# Redesigning a nanobody against a Flavobacterium DUF4296 protein

The target, a DUF4296 domain-containing protein from Flavobacterium: MKKIFAFVVLFFAFTMNSFAQQEEVREEIALLAKSDAKEITEYLELGDTELSDFYRLFYYKHDELSKSTNEERKAVISKSVKASIEASITPDKLKKLNTNPKLFKKLTH

The starting binder, a 113-residue nanobody: DVQLQASGGGSVQAGGSLRLSCVASQNISSILSMGWYRQVPGSQRERVALIAGSIIKYAGSVEGRFTISRDNAKNSIYLQMNNLKPEDSAVYYCRAFAGRIYWGQGTQVTVSS

The predicted pose of the binder on its target:
Amino acid sequence: MKKIFAFVVLFFAFTMNSFAQQEEVREEIALLAKSDAKEITEYLELGDTELSDFYRLFYYKHDELSKSTNEERKAVISKSVKASIEASITPDKLKKLNTNPKLFKKLTH
Amino acid sequence: DVQLQASGGGSVQAGGSLRLSCVASQNISSILSMGWYRQVPGSQRERVALIAGSIIKYAGSVEGRFTISRDNAKNSIYLQMNNLKPEDSAVYYCRAFAGRIYWGQGTQVTVSS
Repeated sequence: MKKIFAFVVLFFAFTMNSFAQQEEVREEIALLAKSDAKEITEYLELGDTELSDFYRLFYYKHDELSKSTNEERKAVISKSVKASIEASITPDKLKKLNTNPKLFKKLTH
Repeated sequence: DVQLQASGGGSVQAGGSLRLSCVASQNISSILSMGWYRQVPGSQRERVALIAGSIIKYAGSVEGRFTISRDNAKNSIYLQMNNLKPEDSAVYYCRAFAGRIYWGQGTQVTVSS
């Protein structure tokens, strides 16, 4: 009984530690996505609908980049994110974003 | 791979201050999430402070006393620790998230009563 109880306690402690690490990474990805979404929407003077949409796009970006093991995959992700930004804003907003290539690169990488 | 080197630990009386530094092996402008963690023997490593893009987070136990900052020109992050308490005694680790988690070596902080 003591050996079985000790094994069960060790097993739960191990699984709880793994869950805590996974949750911490997910929170960190969400914070990075919030940061990007806030930055683009403030710069382009967009509203809450766009903030929410961009949060989902940048969550995708950071989540996929965190799982990528090579530069070719990262380039595909960056290209996809860039295309999604261009498709989701008006031509005048895109023109404004293109005048700040440092920000645009930051948002797509 | 990201290599991190933490420094600035030491011994100080309660109420005192210390400043920790962490230098990264690559340009930290490309590393969007960095932070400080601490560990007391026998306990889990806990997050003390985090910079994730423009967002800064603190553990509740250190909020108002600790300040994390970032200097891209020096390729460094810092932790300014004011009004130190004995319960702040721990090994402090710098951490970066860049696709995966990278840890620096620890630096010991000891706060005497």

The site is largely helical. On the target, acidic E24, E27 and E28 lie beside hydrophobic V25, I29, L31 and L32, followed by S35. The nanobody meets this stretch with all three CDR loops and part of its framework. Numbering is sequential along each chain, with no antibody scheme.

All structures and binding verdicts here come from computed models, with nothing measured. Each design makes replacements in the template, meaning the best binder so far, and is compared with it.

## A52M + G99H

In CDR2, A52 rests on target L31 and L32, while G99 in CDR3 grazes target S66. What do larger side chains do here?

Predicted binding is weaker. M52 also reaches target E28, and H99 meets target T69 and forms a backbone hydrogen bond with S66. However, binder S54 loses its hydrogen bonds to target S35, perhaps because the added bulk displaces CDR2.

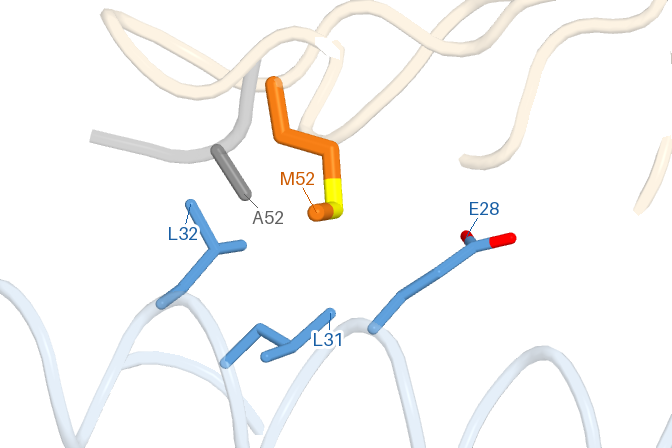
A52M beside target E28, L31 and L32, with the old side chain gray, the new one orange and target residues blue. These views use one predicted model apiece and draw its polar contacts as dashes; the description keeps to bonds found in a majority of the models.

## I55Y + I101V

I55 in CDR2 lies against target L31, K34 and S35, and I101 in CDR3 against target V25. How does enlarging one and trimming the other turn out?

This design is expected to be a stronger binder and becomes the template. Y55 keeps the same partners, while V101 only brushes V25. A ring may cover the leucine and the lysine's aliphatic stem better, though neither replacement is tested alone.

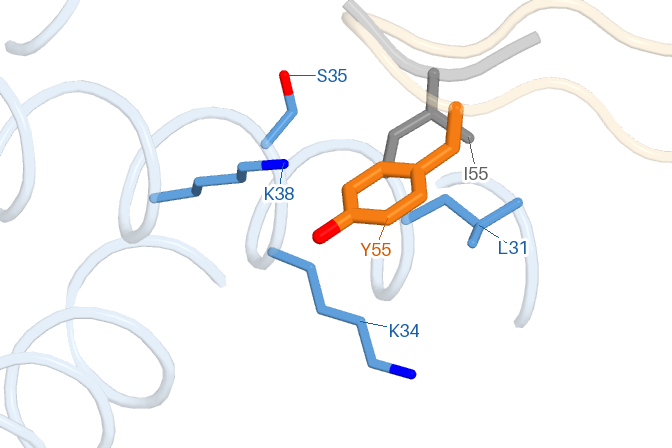
I55Y with target L31, K34, S35 and K38.

## Y55V + K57D

Y55 covers target L31, K34 and S35, and nearby binder K57 also leans on L31. What follows from shortening both and reversing the charge at 57?

Predicted binding is far weaker, and no reliable complex emerges. The shorter side chains may uncover L31, and aspartate could be repelled by target E27.

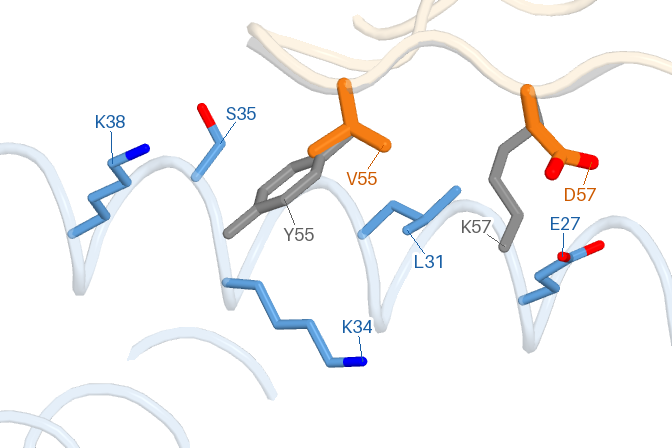
Y55V + K57D overlaid on the template's pose, near target E27, L31, K34, S35 and K38.

## A52V + V101L

A52 sits on target L31 and L32, and V101 is at the edge of target V25. What does a little more hydrophobic bulk bring?

The pair is computed to be strongly unfavorable. L101 contacts target Q21 and V25, and V52 keeps alanine's partners, but binder Y37 loses target E24 and Y55 loses L31. Together with A52M, this suggests little spare room at 52, although both came with other replacements.

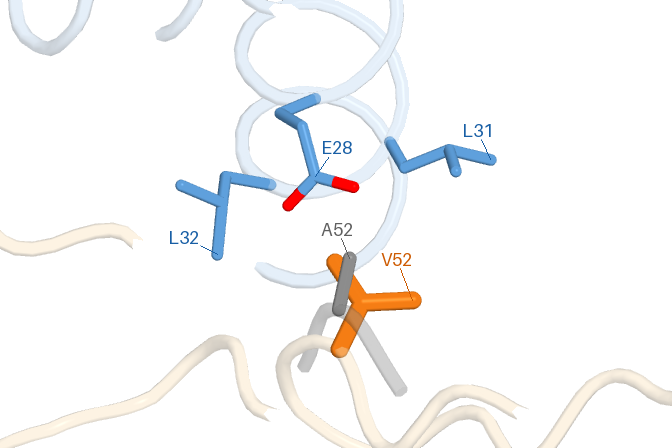
A52V against target E28, L31 and L32.

## R95P + G99T

In CDR3, R95 forms a salt bridge with target E28, and G99 just reaches target S66. How does a more constrained loop fare?

It is expected to be a much weaker binder, with no dependable binding arrangement. Proline cannot pair with E28 and may distort the base of CDR3, while threonine restricts a backbone that glycine left flexible.

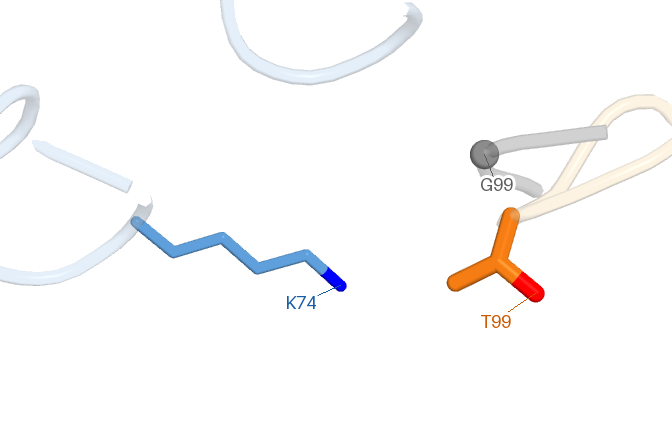
G99T overlaid on the template's pose, near target K74.

## Y55W + V101N

Y55 rests on target L31, K34 and S35, while V101 skims target V25. What comes of a larger ring and a polar amide?

Predicted binding is about the same, so the template stays. W55 keeps all three partners, and N101 makes no lasting contact. Position 55 seems to accept either ring, though the two replacements could offset each other.

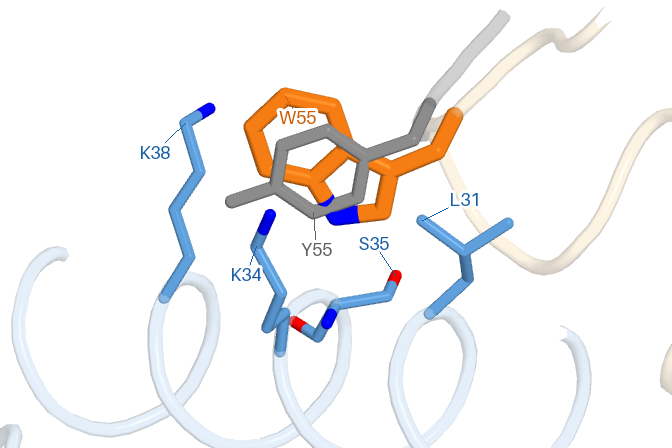
Y55W alongside target L31, K34, S35 and K38.

## L32F + A98Y

Binder L32, in CDR1, touches the target's own L32. A98 in CDR3 has no regular partner. What happens when both become aromatic?

The result is computed to be favorable, and both replacements carry forward. F32 only grazes target L32, but Y98 reaches target L65 and H109. Binder S30 and I31 also engage target K106, so the gain plausibly comes from a broader footprint.

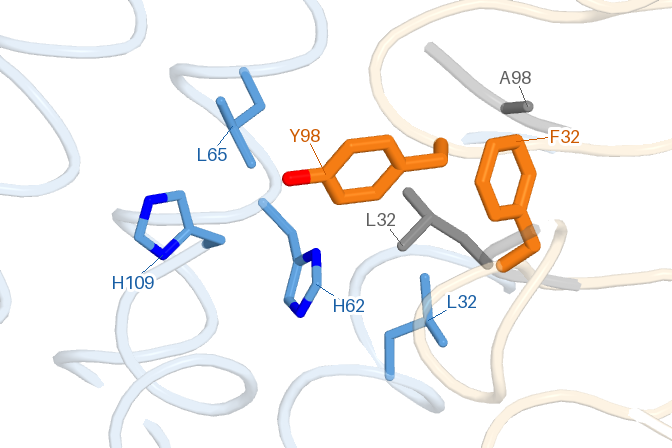
L32F + A98Y with target L32, H62, L65 and H109.

## S30D + Y55E

S30 in CDR1 hydrogen-bonds to target K106, and Y55 lies over target L31, K34 and S35. How do acids do near these lysines?

This is expected to be a weaker binder. E55 forms salt bridges with target K34 and K38 but leaves S35, and D30 holds no partner. Exposed charge pairs may not repay the lost ring and hydrogen bond.

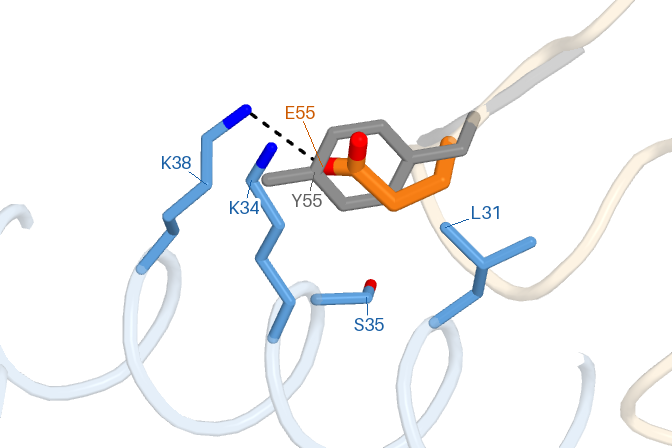
Y55E facing target L31, K34, S35 and K38.

## I31M + S54K + F97Y

I31 touches target K106, and the backbone of S54 bonds to target S35. F97 in CDR3 contacts target V25, E28, I29 and L32. What does extending all three do?

Predicted binding hardly moves, and the template is kept. M31 and Y97 retain their partners. K54 adds target K38, E39 and a salt bridge with E42, while binder S30 loses its hydrogen bond to K106. Contacts at the wet rim of an interface may be worth little.

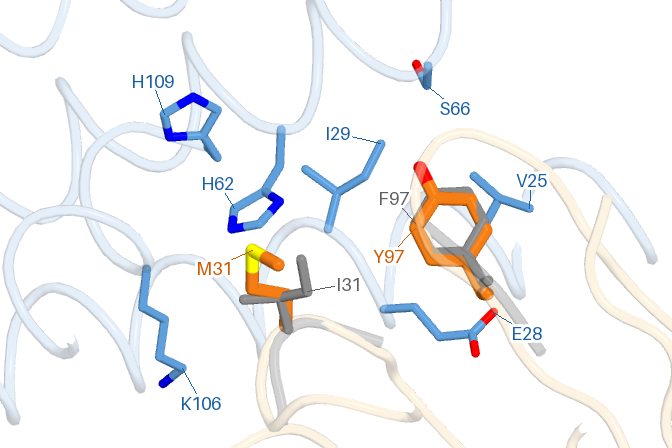
F97Y + I31M amid target V25, E28, I29, H62, S66, K106 and H109.

## S30G + G53A + S54T

S30 bonds to target K106, G53 skims target L32 and S35, and the S54 backbone bonds to S35. How much do such small replacements matter?

Predicted binding is much weaker. G30 and T54 lose their hydrogen bonds, A53 gains nothing, and binder Y98 leaves target L65 and H109. The CDR2 turn may depend on glycine's flexibility, though the loss at 30 could contribute too.

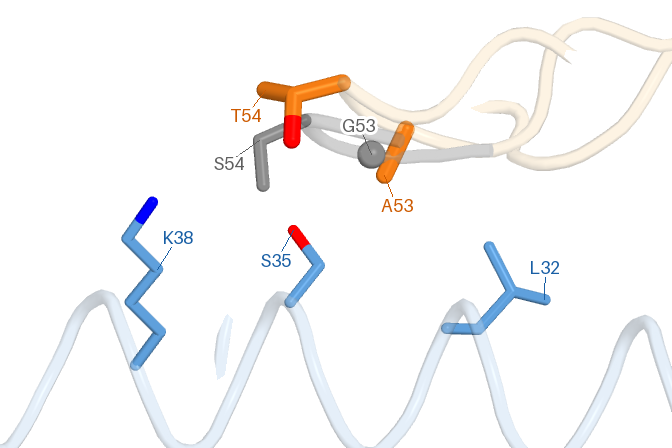
G53A + S54T near target L32, S35 and K38.

## I31V + S54Y

I31 leans on target K106, and S54 holds target S35 through its backbone. What about a smaller residue at 31 and a ring at 54?

The pair is computed to be roughly neutral and is not adopted. V31 still touches K106. Y54 keeps the backbone bond and lies against target S35, K38 and E39. As with lysine, extra rim contacts bring no evident benefit.

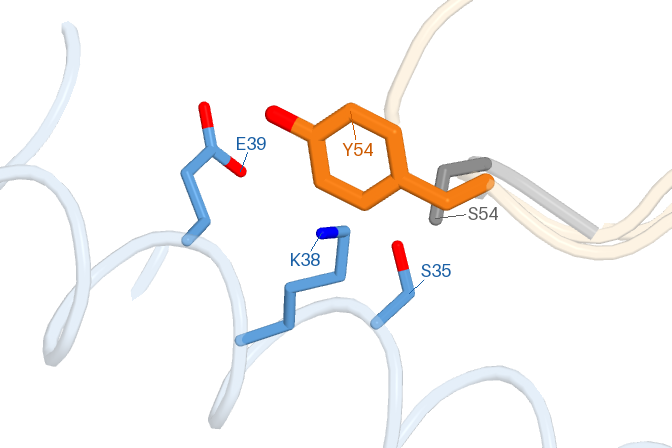
S54Y beside target S35, K38 and E39.

## R95Y + F97L + R100K

R95 pairs with target E28, F97 covers target V25, E28, I29 and L32, and R100 has no consistent contact. Where does reworking CDR3 lead?

This design is expected to be a far stronger binder and becomes the template. The nanobody shifts on the target. Y95 hydrogen-bonds to E28, L97 moves to target S66, and K100 grazes S66. Binder F32 now nestles among target I29, L32, H62, L65 and S66, and binder S30 trades target K106 for a backbone bond to K74.

Removing the ring at 97 may let F32 occupy that hydrophobic patch, but the credit belongs to the three replacements together.

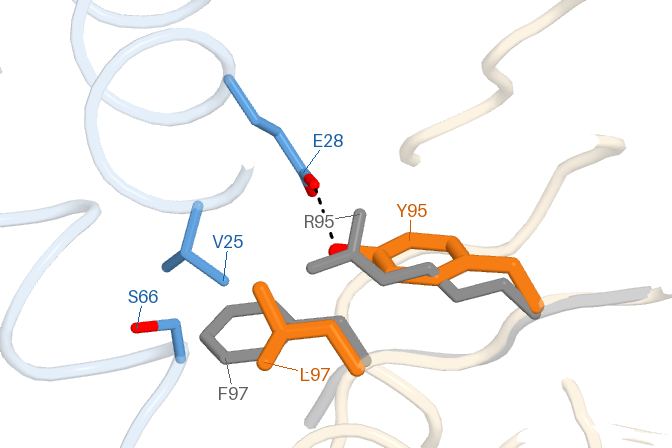
F97L + R95Y with target V25, E28 and S66, the old binder overlaid on the new pose.

## L97I + K100L

L97 rests on target S66, which K100 only brushes. What do a leucine isomer and the removal of a charge do?

Predicted binding is far weaker, with no trustworthy placement. Isoleucine branches close to the backbone and may alter the loop, while leucine at 100 probably faces water. The earlier contacts do not settle the cause.

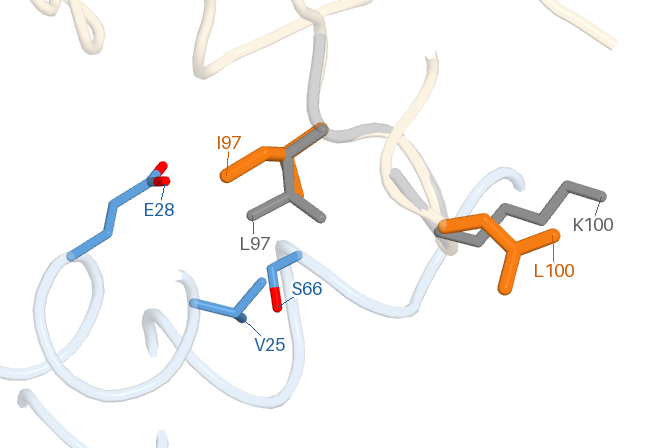
L97I + K100L overlaid on the template's pose, by target V25, E28 and S66.

## S33L + L50M + L97Y

S33 in CDR1 hydrogen-bonds to target E28, L50 in CDR2 lies against E28, and L97 meets target S66. How do larger residues fare here?

They are computed to be highly unfavorable, leaving the complex unresolved. Leucine removes a hydrogen-bond partner from E28. Tyrosine at 97, tolerated in the earlier arrangement, may now compete with binder F32 for space.

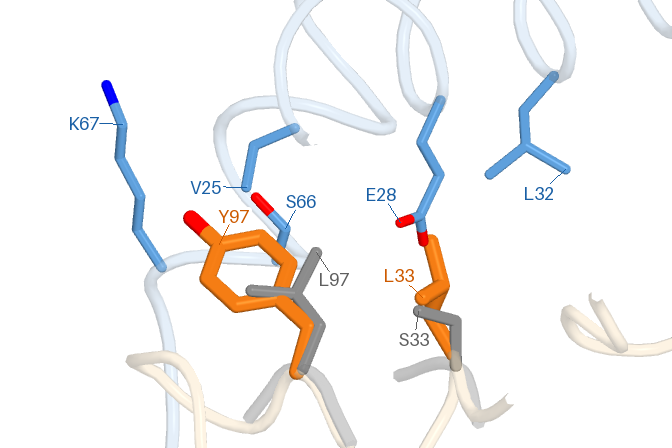
L97Y + S33L overlaid on the template's pose, among target V25, E28, L32, S66 and K67.

## Y95R + Y98L

Y95 bonds to target E28. Y98 now lies on target T69 and bonds to its backbone. What happens with arginine back at 95 and leucine at 98?

Predicted binding is weaker. R95 forms salt bridges with target E24 and E28, but framework R45 loses its bridge to E24, and R47 switches from target E27 to E24. L98 touches T69 without the hydrogen bond. The arginines may compete for the same acids, and the missing hydroxyl at 98 may also cost.

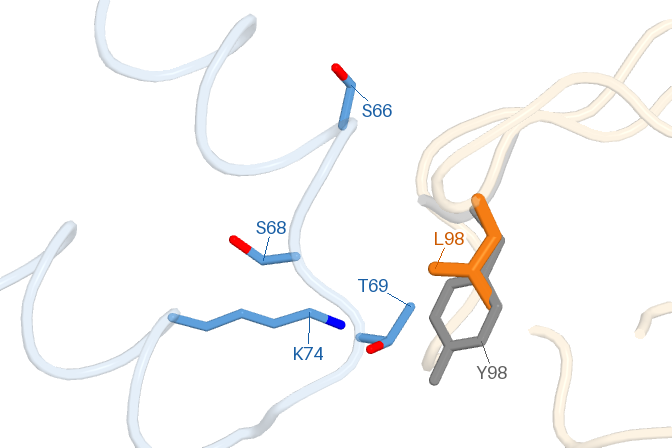
Y98L near target S66, S68, T69 and K74.

## F32I + L97F

F32 sits among target I29, L32, H62, L65 and S66, and L97 touches S66. What if the ring moves from 32 to 97?

The design is expected to bind far more weakly, and its position on the target is uncertain. Isoleucine probably cannot span the patch, and F97 evidently does not compensate.

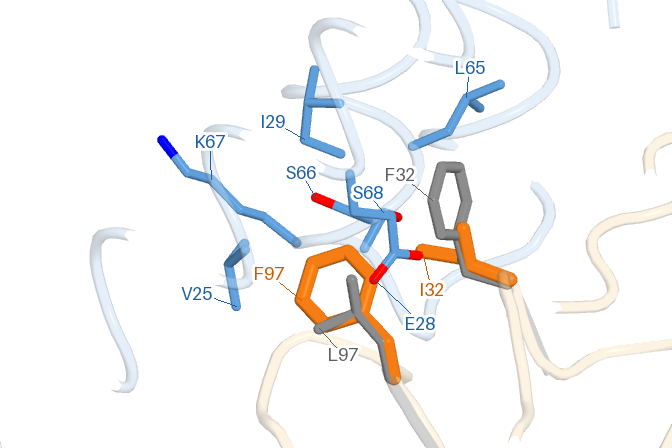
F32I + L97F overlaid on the template's pose, with target V25, E28, I29, L65, S66, K67 and S68.

## S54D + V101S

Since the shift, S54 hydrogen-bonds to target K106 and V101 touches target Q21. How do aspartate and serine perform?

The combination is computed to be very unfavorable. D54 hardly reaches K106 despite their opposite charges, while S101 still touches Q21. A lost hydrogen bond and less hydrophobic surface may contribute, but the contacts do not explain so large a drop.

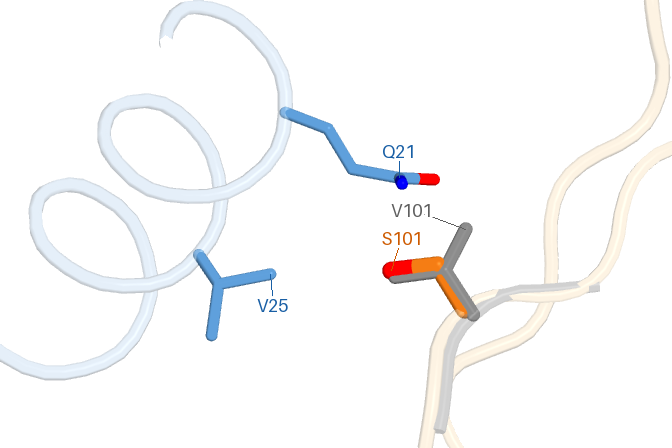
V101S next to target Q21 and V25.

## F32N + Y95W

F32 contacts target I29, L32, H62, L65 and S66, and Y95 bonds to target E28. What follows from an amide at 32 and a larger ring at 95?

Predicted binding is much weaker, and no credible complex forms. Asparagine is small and polar for this patch, and tryptophan lacks the hydroxyl that suits E28.

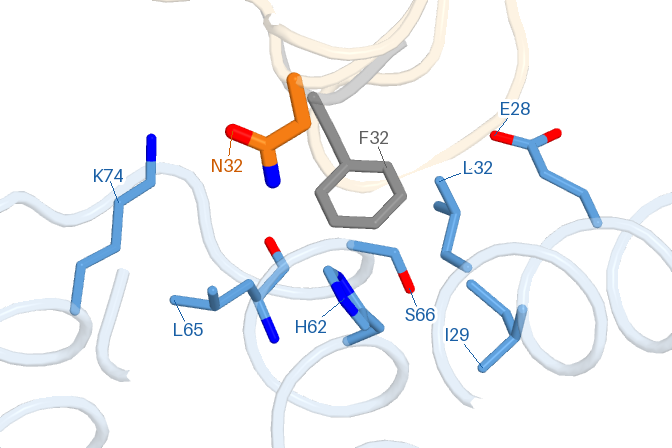
F32N overlaid on the template's pose, amid target E28, I29, L32, H62, L65, S66 and K74.

## What this target wants from a binder

The best design carries L32F, I55Y, R95Y, F97L, A98Y, R100K and I101V, and is expected to be a far stronger binder than the start.

Its sequence: DVQLQASGGGSVQAGGSLRLSCVASQNISSIFSMGWYRQVPGSQRERVALIAGSYIKYAGSVEGRFTISRDNAKNSIYLQMNNLKPEDSAVYYCYALYGKVYWGQGTQVTVSS

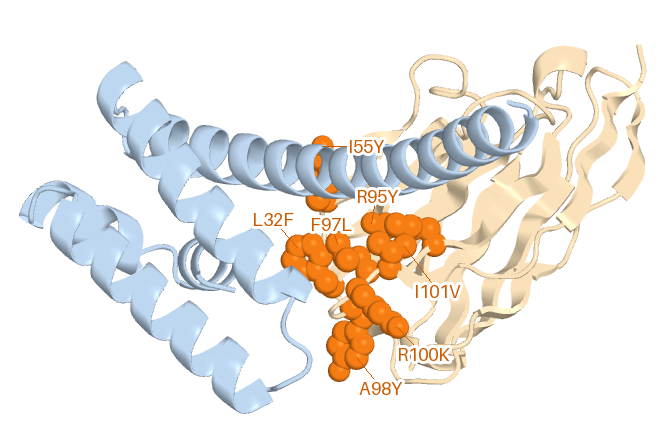
The whole final complex, with the target pale blue, the binder pale orange and side chains that differ from the start as orange spheres.

The predictions favor phenylalanine at binder 32, on the patch around target I29, L32 and L65, with leucine at 97 against target S66. Target E28 takes hydrogen bonds from binder S33 and Y95, while framework R45 and R47 pair with target E24 and E27. Binder 55 suits an aromatic ring over target L32 and S35, and 98 a tyrosine that bonds to the backbone of target T69. Binder S54 supplies a hydrogen bond to target K106.

The predictions argue against enlarging binder 52, 53 or 99, shrinking 32, changing leucine 97 in this arrangement, or adding acids simply because a target lysine is near. Each of these lessons rests on grouped replacements. Here, shape fit and well-placed hydroxyls appear to matter more than extra salt bridges.